A binder for this site on ThiS, a thiamine biosynthesis protein from Thermodesulfobacteriota, faced a mixed chemical problem. The surface set hydrophobic strand residues right beside charges of both signs, so covering the one meant accommodating the other. Every structure and binding outcome described here was computed, and none was measured.

The target sequence was: MDIICNGEQKNISPLTTLQDLALTLGLNPRGIVAELNGKIVEHGSFAEHTLREGDRVELIRFVGGG

The starting antibody Fv was: VH: EVQLVESGGGLVQPGGSLRLSCAASGFTISNKDIHWVRQAPGKGLEWVARIYPLVSYARYADSVKGRFTISADTSKNTAYLQMNSLRAEDTAVYYCAKEVVTRKLPGFDVWGQGTLVTVSS VL: DIQMTQSPSSLSASVGDRVTITCRASQDLYDGNNNDLAWYQQKPGKAPKLLIYWASRLQSGVPSRFSGSGSGTDFTLTISSLQPEDFATYYCQQLYDMPRTFGQGTKVEIK

Backbone model:
């Protein structure tokens, strides 16, 4: 199925979660926040969000200390 | 007690600039969506901007893009709206509001009292 | 952007009346779990107050005479027995996507 991730179309397997997507892209989930279809999702909830056809995802890295 | 308090409103000439503050108490803004919403006199509510302070991720209404900048200082637990190139149609009461990002309470559950911005010659 | 249209723009009613306000979204607000719609009450000179979230859930501290219903694109706020303190303007808001857009408001006046 196809999604838009950081402005680019990506083909992903069915039942892929936000956590799976982050790991596939080589990202540490603890180092990012997601916006899924206009809603902020913190890393602790990534595994609870199964992606759907046409979903829009922005993955945002932390820029400061913390 | 959870509270938001806006400040910095006032009278300004067209083309001018103004910076609004939204000070939070009773909760930490770093992991909350903080919004600005405005209401022109006698008119309805218009969403203006949002920031998620933890990653400084901002969104803007088309009507203010390129003129307004939302920001946050987590050490002061305060969000800001820098308004540049102000126009008469920017005249409004400006509210800040908190959105819960969890799946339990989607809505703007805490609002400040508002601060009036008047853009007039 | 998702446009939100309320009806009516204003109404007059008596204490004890059942009041119904409708809100229509320009697209489906169902996110796979919930309908991302909220209702607010605003009294003159005050900030809006959250009444209803997820289209039908009552916010803590809101009287049970307020209720929300609907799904998809069509939503309703109902006040089962209007009280004098319910004189206000009511707004719906979608939280499905950015920007978070509001309806134009419905002013409720007591006869």
């Amino acid at each position: 199925m196809d999604i838009i991730c950081n402005g680019e179309q990506k083909n992903i397997s069915p039942l892929t979660t936000l956590q799976d997507l982050a790991l596939t892209l080589g990202l540490n989930p603890r180092g990012i926040v997601a916006e899924l279809n206009g809603k902020i999702v913190e890393h602790g909830s990534f595994a609870e969000h199964t992606l759907r056809e046409g979903d829009r995802v922005e993955l945002i890295r932390f820029v400061g200390g913390g | 007690e959870v509270q938001l308090v806006e400040s910095g409103g006032g009278l300004v000439q067209p083309g001018g600039s103004l910076r609004l503050s939204c000070a939070a108490s009773g909760f930490t803004i770093s992991n909350k969506d903080i919004h600005w919403v405005r209401q022109a006199p006698g008119k309805g509510l218009e969403w203006v901007a949002r920031i998620y302070p933890l990653v400084s991720y901002a969104r803007y209404a088309d009507s203010v893009k390129g003129r307004f900048t939302i920001s946050a200082d987590t050490s002061k637990n305060t969000a800001y709206l820098q308004m540049n190139s102000l126009r008469a149609e920017d005249t409004a009461v400006y509210y800040c509001a908190k959105e819960v990002v969890t799946r339990k309470l989607p809505g703007f559950d805490v609002w400040g009292q508002g601060t009036l911005v008047t853009v007039s010659s | 952007d998702i446009q939100m249209t309320q009806s009516p723009s204003s109404l007059s009613a008596s204490v004890g009346d059942r009041v119904t306000i409708t809100c229509r979204a320009s697209q489906d607000l169902y996110d796979g779990n919930n309908n991302d719609l909220a209702w607010y009450q605003q009294k003159p000179g005050k900030a809006p107050k959250l009444l209803i979230y997820w289209a039908s859930r009552l916010q803590s501290g809101v009287p049970s005479r307020f209720s929300g219903s609907g799904s998809g694109t069509d939503f309703t706020l109902t006040i089962s027995s209007l009280q004098p303190e319910d004189f206000a303007t009511y707004y719906c808001q979608q939280l499905y996507d950015m920007p978070r857009t509001f309806g134009q408001g419905t002013k409720v006046e007591i006869k």

Numbering ran sequentially along each chain. Binder residues are marked HC or LC, for heavy or light chain, and unmarked residues are the target's. At the start, HC CDR2 covered V33, I40, I60 and F62, while HC R50 and HC R59 paired with E35. LC aspartates met K39 and R56, and LC R100 hydrogen-bonded to the G38 backbone. Each mutant was compared with the template, the best design up to that point.

Given L to A at LC position 95, in CDR3, the model expected improved binding. The leucine had only grazed K39, and the alanine made no lasting contact. The gains came nearby: LC Y96 now lay against N37 and hydrogen-bonded to it, and LC Y30 made a backbone hydrogen bond with R52. Removing bulk may have let these loops settle onto the target. This mutant became the template.

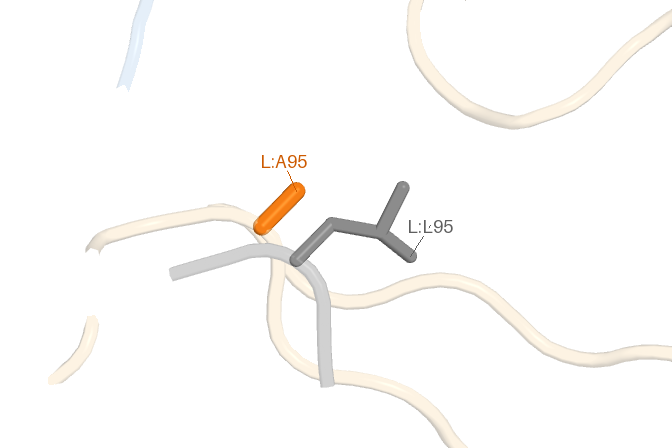
L to A at LC position 95, with the old side chain gray and the new one orange; target residues, blue in these close-ups, are too distant to appear here. Throughout, dashed lines are the polar contacts of just the one model drawn; the text follows the consensus of the predictions, so the two can differ.

With R to I at HC position 103, Y to F at LC position 30 and Y to P at LC position 96, the binder was predicted to fall far behind the template. No reliable pose emerged. In HC CDR3, isoleucine could not keep the arginine's salt bridge to E48. LC Y96 had engaged N37 and the G38 backbone, and proline lacks both its ring hydroxyl and a backbone NH. LC Y30 had reached R52 through its backbone, making that substitution look milder, though the effects could not be separated.

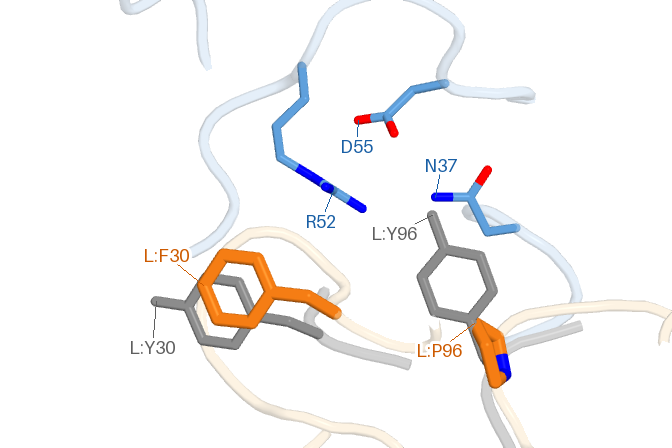
Y to P at LC position 96 and Y to F at LC position 30, with target N37, R52 and D55.

Swapping R to Y at HC position 59, in CDR2, left a much weaker predicted binder. The arginine had formed a salt bridge with E35, and the tyrosine mutant could not be placed with confidence. This acid apparently needed a positive partner, for which a neutral ring was no substitute.

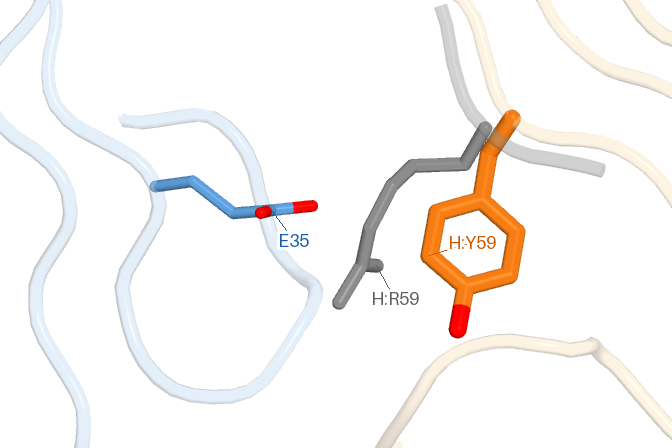
R to Y at HC position 59, with target E35.

Evaluating P to D at HC position 106, in CDR3, suggested better binding. The proline had made no persistent contact, whereas the aspartate formed a salt bridge with K39. HC Y52 also came to rest against E42. An idle position had become a charge partner, the likely source of the gain, and the substitution was carried forward.

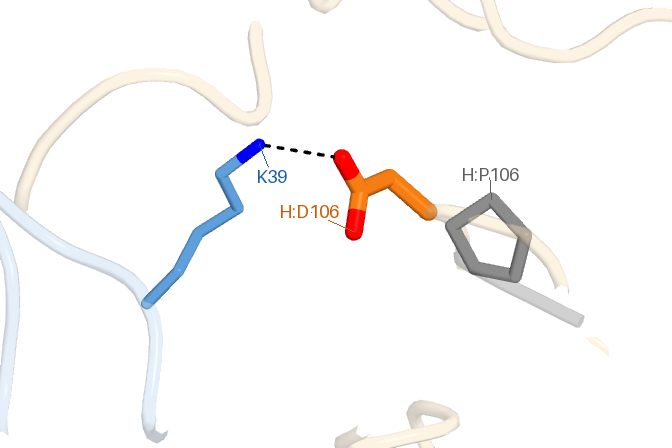
P to D at HC position 106, with target K39.

Given N to S at HC position 31, R to S at HC position 50 and Y to W at LC position 30, the model expected sharply diminished binding. It settled on no convincing pose. HC N31 had only brushed E42, and LC Y30 had bonded to R52 through its backbone. HC R50, however, had paired with E35 and leaned on I40. Serine offered neither that charge nor that reach, making it the leading suspect of the three.

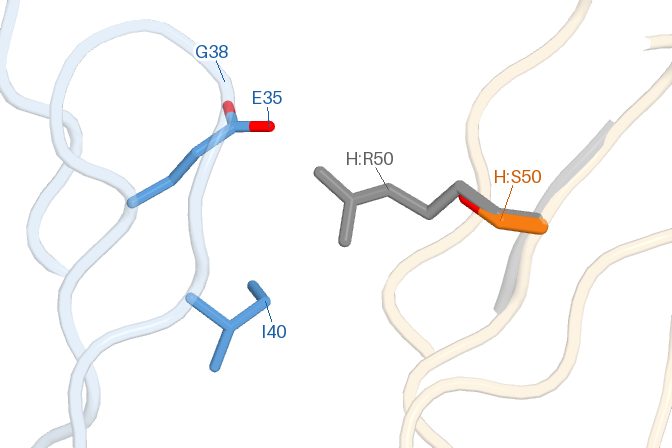
R to S at HC position 50, laid onto the earlier design's pose, with target E35, G38 and I40.

As long as it carried Y to W at HC position 52, T to K at HC position 102 and A to D at LC position 95, the binder was predicted to underperform the template badly. Its pose was uncertain. HC Y52 had fitted against V33, I40 and E42, hydrogen-bonding to the last, while the other two residues had scarcely reached E42 and K39, respectively. Tryptophan may have been too bulky, but either new charge could also have been responsible.

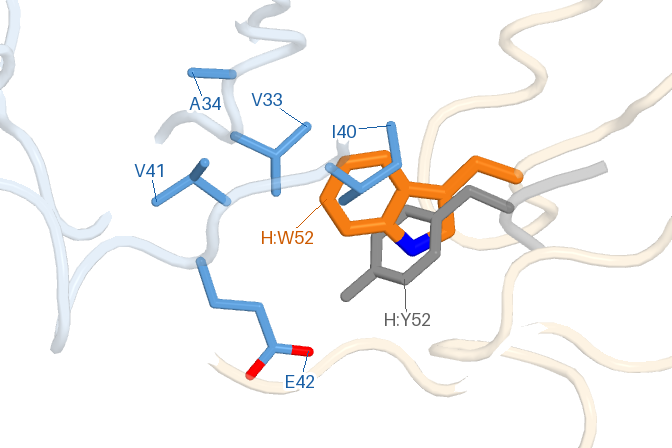
Y to W at HC position 52, with target V33, A34, I40, V41 and E42.

Swapping S to I at HC position 30, N to S at LC position 33 and D to G at LC position 97 made a stronger predicted binder. The HC position stayed clear of the target, and the LC serine lost a faint contact with E48. The glycine gave up a salt bridge with R56 and just skimmed N37 and G38, while HC R103 gained contact with H49. These contacts did not readily explain the improvement, though the R56 bridge was evidently dispensable. All three substitutions entered the template.

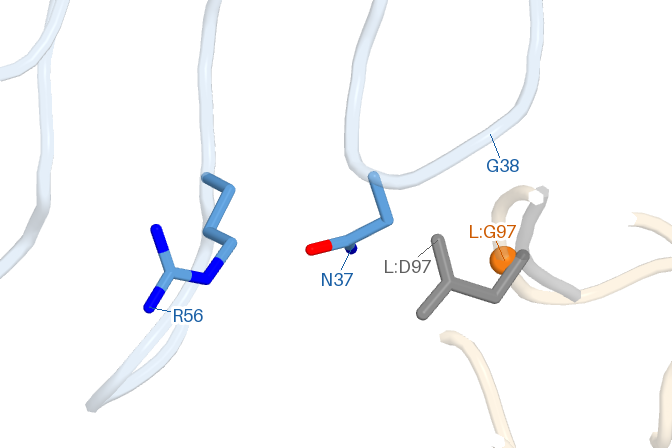
D to G at LC position 97, with target N37, G38 and R56.

Evaluating A to T at LC position 95 suggested essentially unchanged binding. Where alanine had hardly reached K39, threonine made a backbone hydrogen bond with it, and HC R103 paired with E48. But K39 lost its salt bridge to LC D31 and its packing against HC D106. Gains and losses seemed to cancel, and the template kept its alanine.

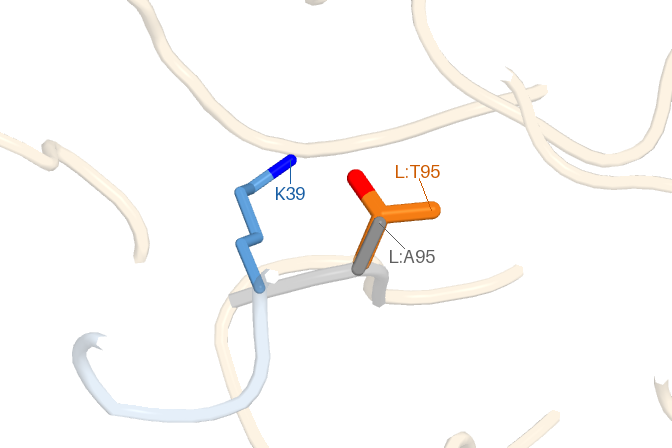
A to T at LC position 95, with target K39.

Given R to K at HC position 59, D to E at HC position 106 and D to Y at LC position 36, the model expected diminished binding. Both HC substitutions preserved their salt bridges, to E35 and K39 respectively. The tyrosine in LC CDR1 still lay against K39 but could not pair with its charge, and LC D31 lost its bridge too. Poorer charge pairing around K39 was a plausible cause, though no substitution was tested alone.

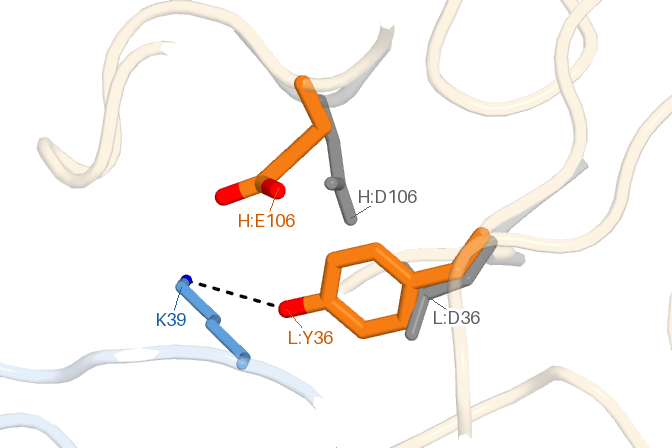
D to E at HC position 106 and D to Y at LC position 36, with target K39.

With Y to Q at LC position 96, the binder was predicted to trail the template by a wide margin. The tyrosine had rested on N37, hydrogen-bonded to it, and made a backbone-to-backbone bond with G38. Glutamine only brushed N37 and R52. Polarity alone was apparently insufficient, and the ring may have held this loop against the target.

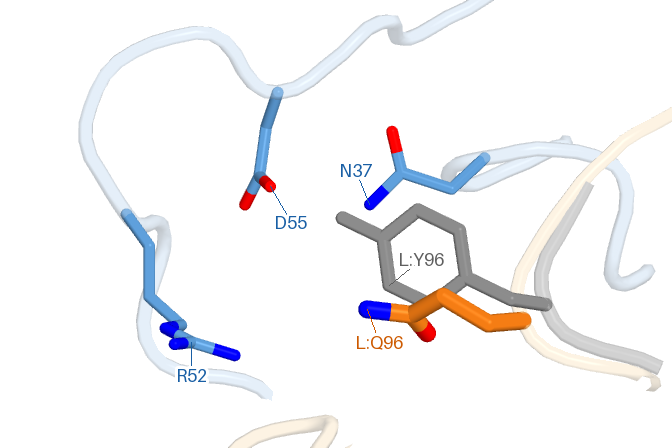
Y to Q at LC position 96, with target N37, R52 and D55.

Swapping R to E at LC position 100, in CDR3, left a far weaker predicted binder. The arginine's hydrogen bond to the G38 backbone gave way to no dependable pose at all. Arginine can donate to a backbone carbonyl, whereas a carboxylate cannot and would tend to repel it.

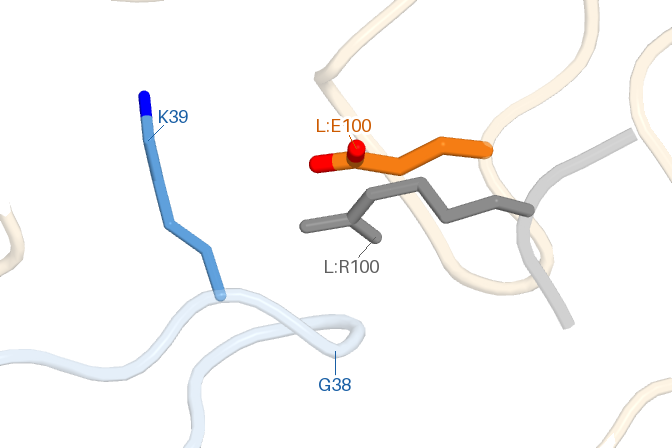
R to E at LC position 100, with target G38 and K39.

Evaluating R to W at the same LC position 100 suggested much poorer binding. The tryptophan lay against G38, as did LC M98, but the hydrogen bond was gone. LC Y96 also let go of N37, and HC Y57 of I40. Packing seemed unable to replace a well-placed donor, even with no negative charge introduced.

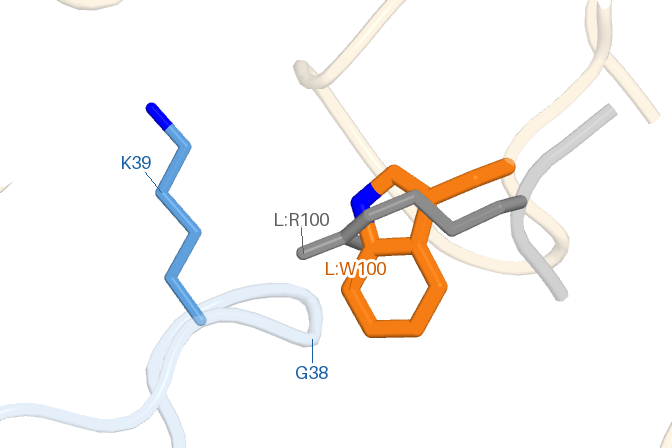
R to W at LC position 100, with target G38 and K39.

Given Y to F at HC positions 52 and 57 and D to Y at HC position 106, the model expected greatly diminished binding. The phenylalanines kept most of the packing but, lacking hydroxyls, lost the hydrogen bonds to E42 and E35. HC Y106 traded the K39 salt bridge for a hydrogen bond to the I40 backbone, and LC Y96 lost its bond to N37. HC K104 newly reached E48 and H49, without rescuing the mutant. Together, these changes suggested that covering the surface was not enough without partners for its charges.

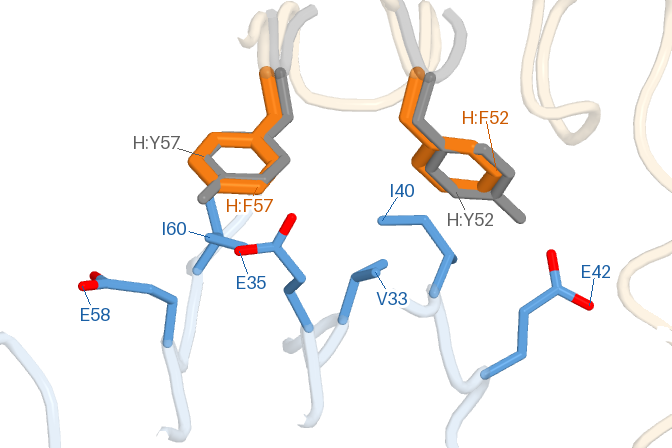
Y to F at HC positions 52 and 57, with target V33, E35, I40, E42, E58 and I60.

As long as it carried D to N at HC position 33, F to M at HC position 108 and A to S at LC position 95, the binder was predicted to outbind the template. The substituted positions did little directly: the first still grazed I40, the second stayed off the target, and the third grazed K39. Elsewhere, HC R103 exchanged H49 for a salt bridge with E48 and LC M98 settled on G38, while HC V101 left E42 and LC D31 lost its K39 bridge. Removing an acid near this acid-rich surface may have helped, but the credit could not be assigned. This became the template.

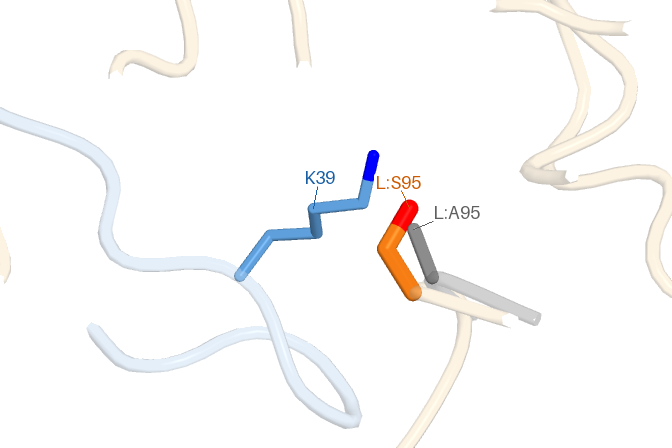
A to S at LC position 95, with target K39.

Swapping N to E at HC position 33, S to N at LC position 33 and R to L at LC position 100 left a much weaker predicted binder. The glutamate pressed more closely on I40, and the asparagine brushed E48 and H49. Leucine, however, lost the arginine's bond to G38, and LC Y96 lost its bond to N37. That echoed the other replacements of LC R100, although the added acid may have contributed.

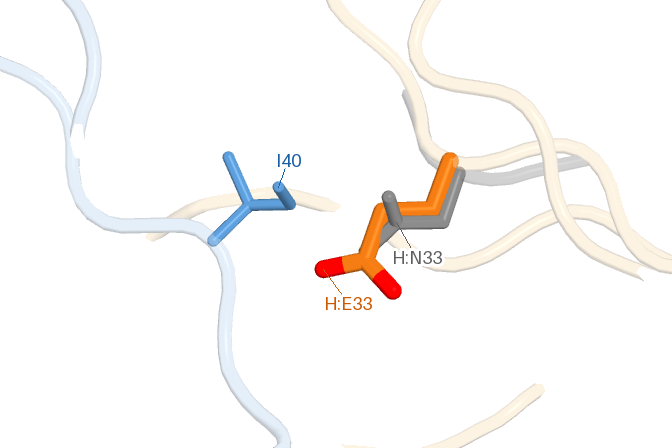
N to E at HC position 33, with target I40.

Evaluating Y to A at HC position 57, D to P at LC position 31 and S to Q at LC position 95 suggested far poorer binding. HC Y57 had hydrogen-bonded to E35 and covered E35, I40 and I60, all of which alanine hardly reached. The proline and glutamine gained backbone hydrogen bonds with R52 and K39, respectively, but LC Y96 came away from N37. Both the missing ring and renewed bulk at LC position 95 were plausible causes.

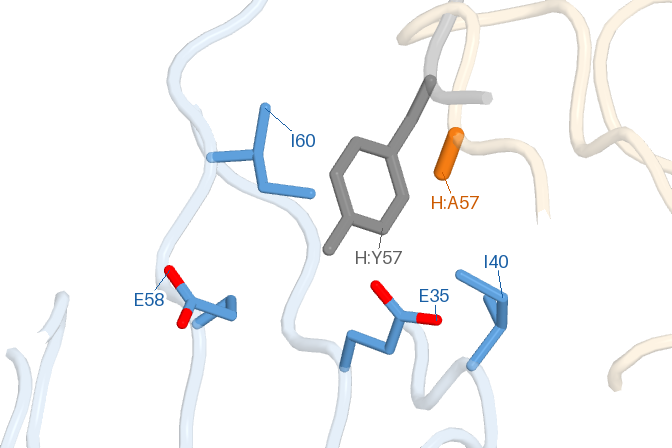
Y to A at HC position 57, with target E35, I40, E58 and I60.

Given K to E at HC position 104, in CDR3, the model expected essentially unaltered binding. Neither residue held a contact with the target, which probably explained why a full charge reversal mattered so little. The template kept its lysine.

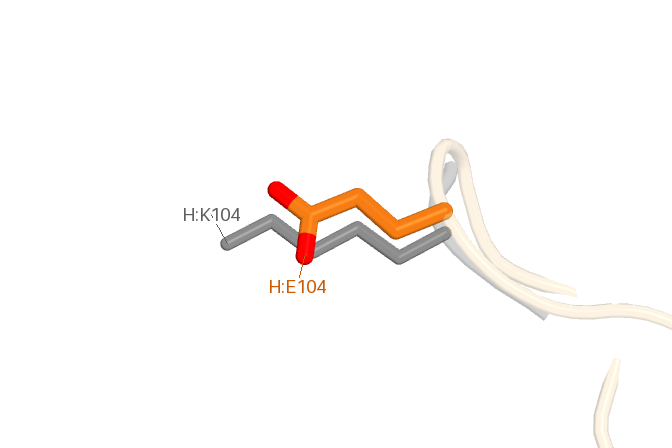
K to E at HC position 104, with no target residue close enough to be drawn.

With N to W at HC position 33, L to D at HC position 54 and Y to L at LC position 96, the binder was predicted to fall well short of the template, by a large margin. No trustworthy pose was found. Tryptophan added bulk where asparagine had grazed I40, aspartate put a charge where leucine had met F62, and the new leucine removed the ring that had engaged N37. Any of these could have hurt.

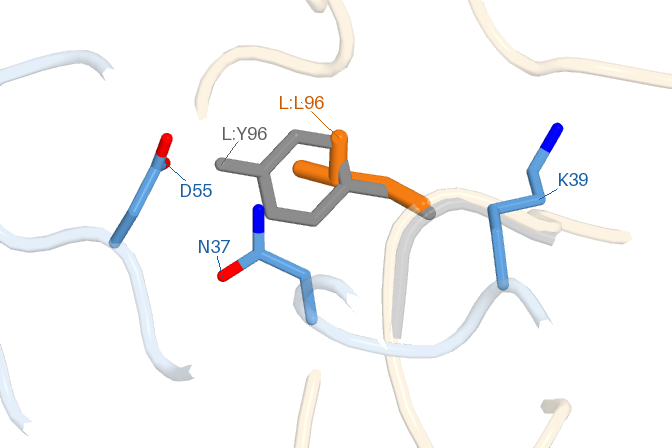
Y to L at LC position 96, laid onto the earlier design's pose, with target N37, K39 and D55.

The best design overall therefore carried HC I30, HC N33, HC D106 and HC M108, with LC S33, LC S95 and LC G97. It had a confidently modelled interface and was predicted to bind far better than the start.

Its sequence was: VH: EVQLVESGGGLVQPGGSLRLSCAASGFTIINKNIHWVRQAPGKGLEWVARIYPLVSYARYADSVKGRFTISADTSKNTAYLQMNSLRAEDTAVYYCAKEVVTRKLDGMDVWGQGTLVTVSS VL: DIQMTQSPSSLSASVGDRVTITCRASQDLYDGSNNDLAWYQQKPGKAPKLLIYWASRLQSGVPSRFSGSGSGTDFTLTISSLQPEDFATYYCQQSYGMPRTFGQGTKVEIK

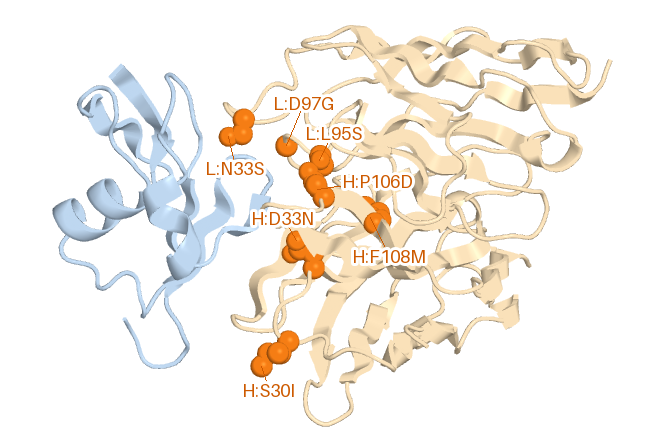
The final complex, with the target pale blue, the binder pale orange and side chains that differ from the start as orange spheres.

The predictions favored a hydrophobic patch with its polar neighbors satisfied. HC L54 and HC V55 together covered V33, I60 and F62, while HC Y52 and HC Y57 supplied rings for packing and hydroxyls for E42 and E35. Arginines at HC positions 50 and 59 paired with E35, HC R103 with E48, and aspartates at HC position 106 and LC position 36 with K39. The loop at N37 and G38 called for LC Y96 and LC R100, with a small residue at LC position 95.

Single substitutions argued most clearly against replacing HC R59, LC Y96 or LC R100. Combined ones also cautioned against losing HC R50, stripping the HC CDR2 hydroxyls, or trading the acids around K39 for aromatic rings.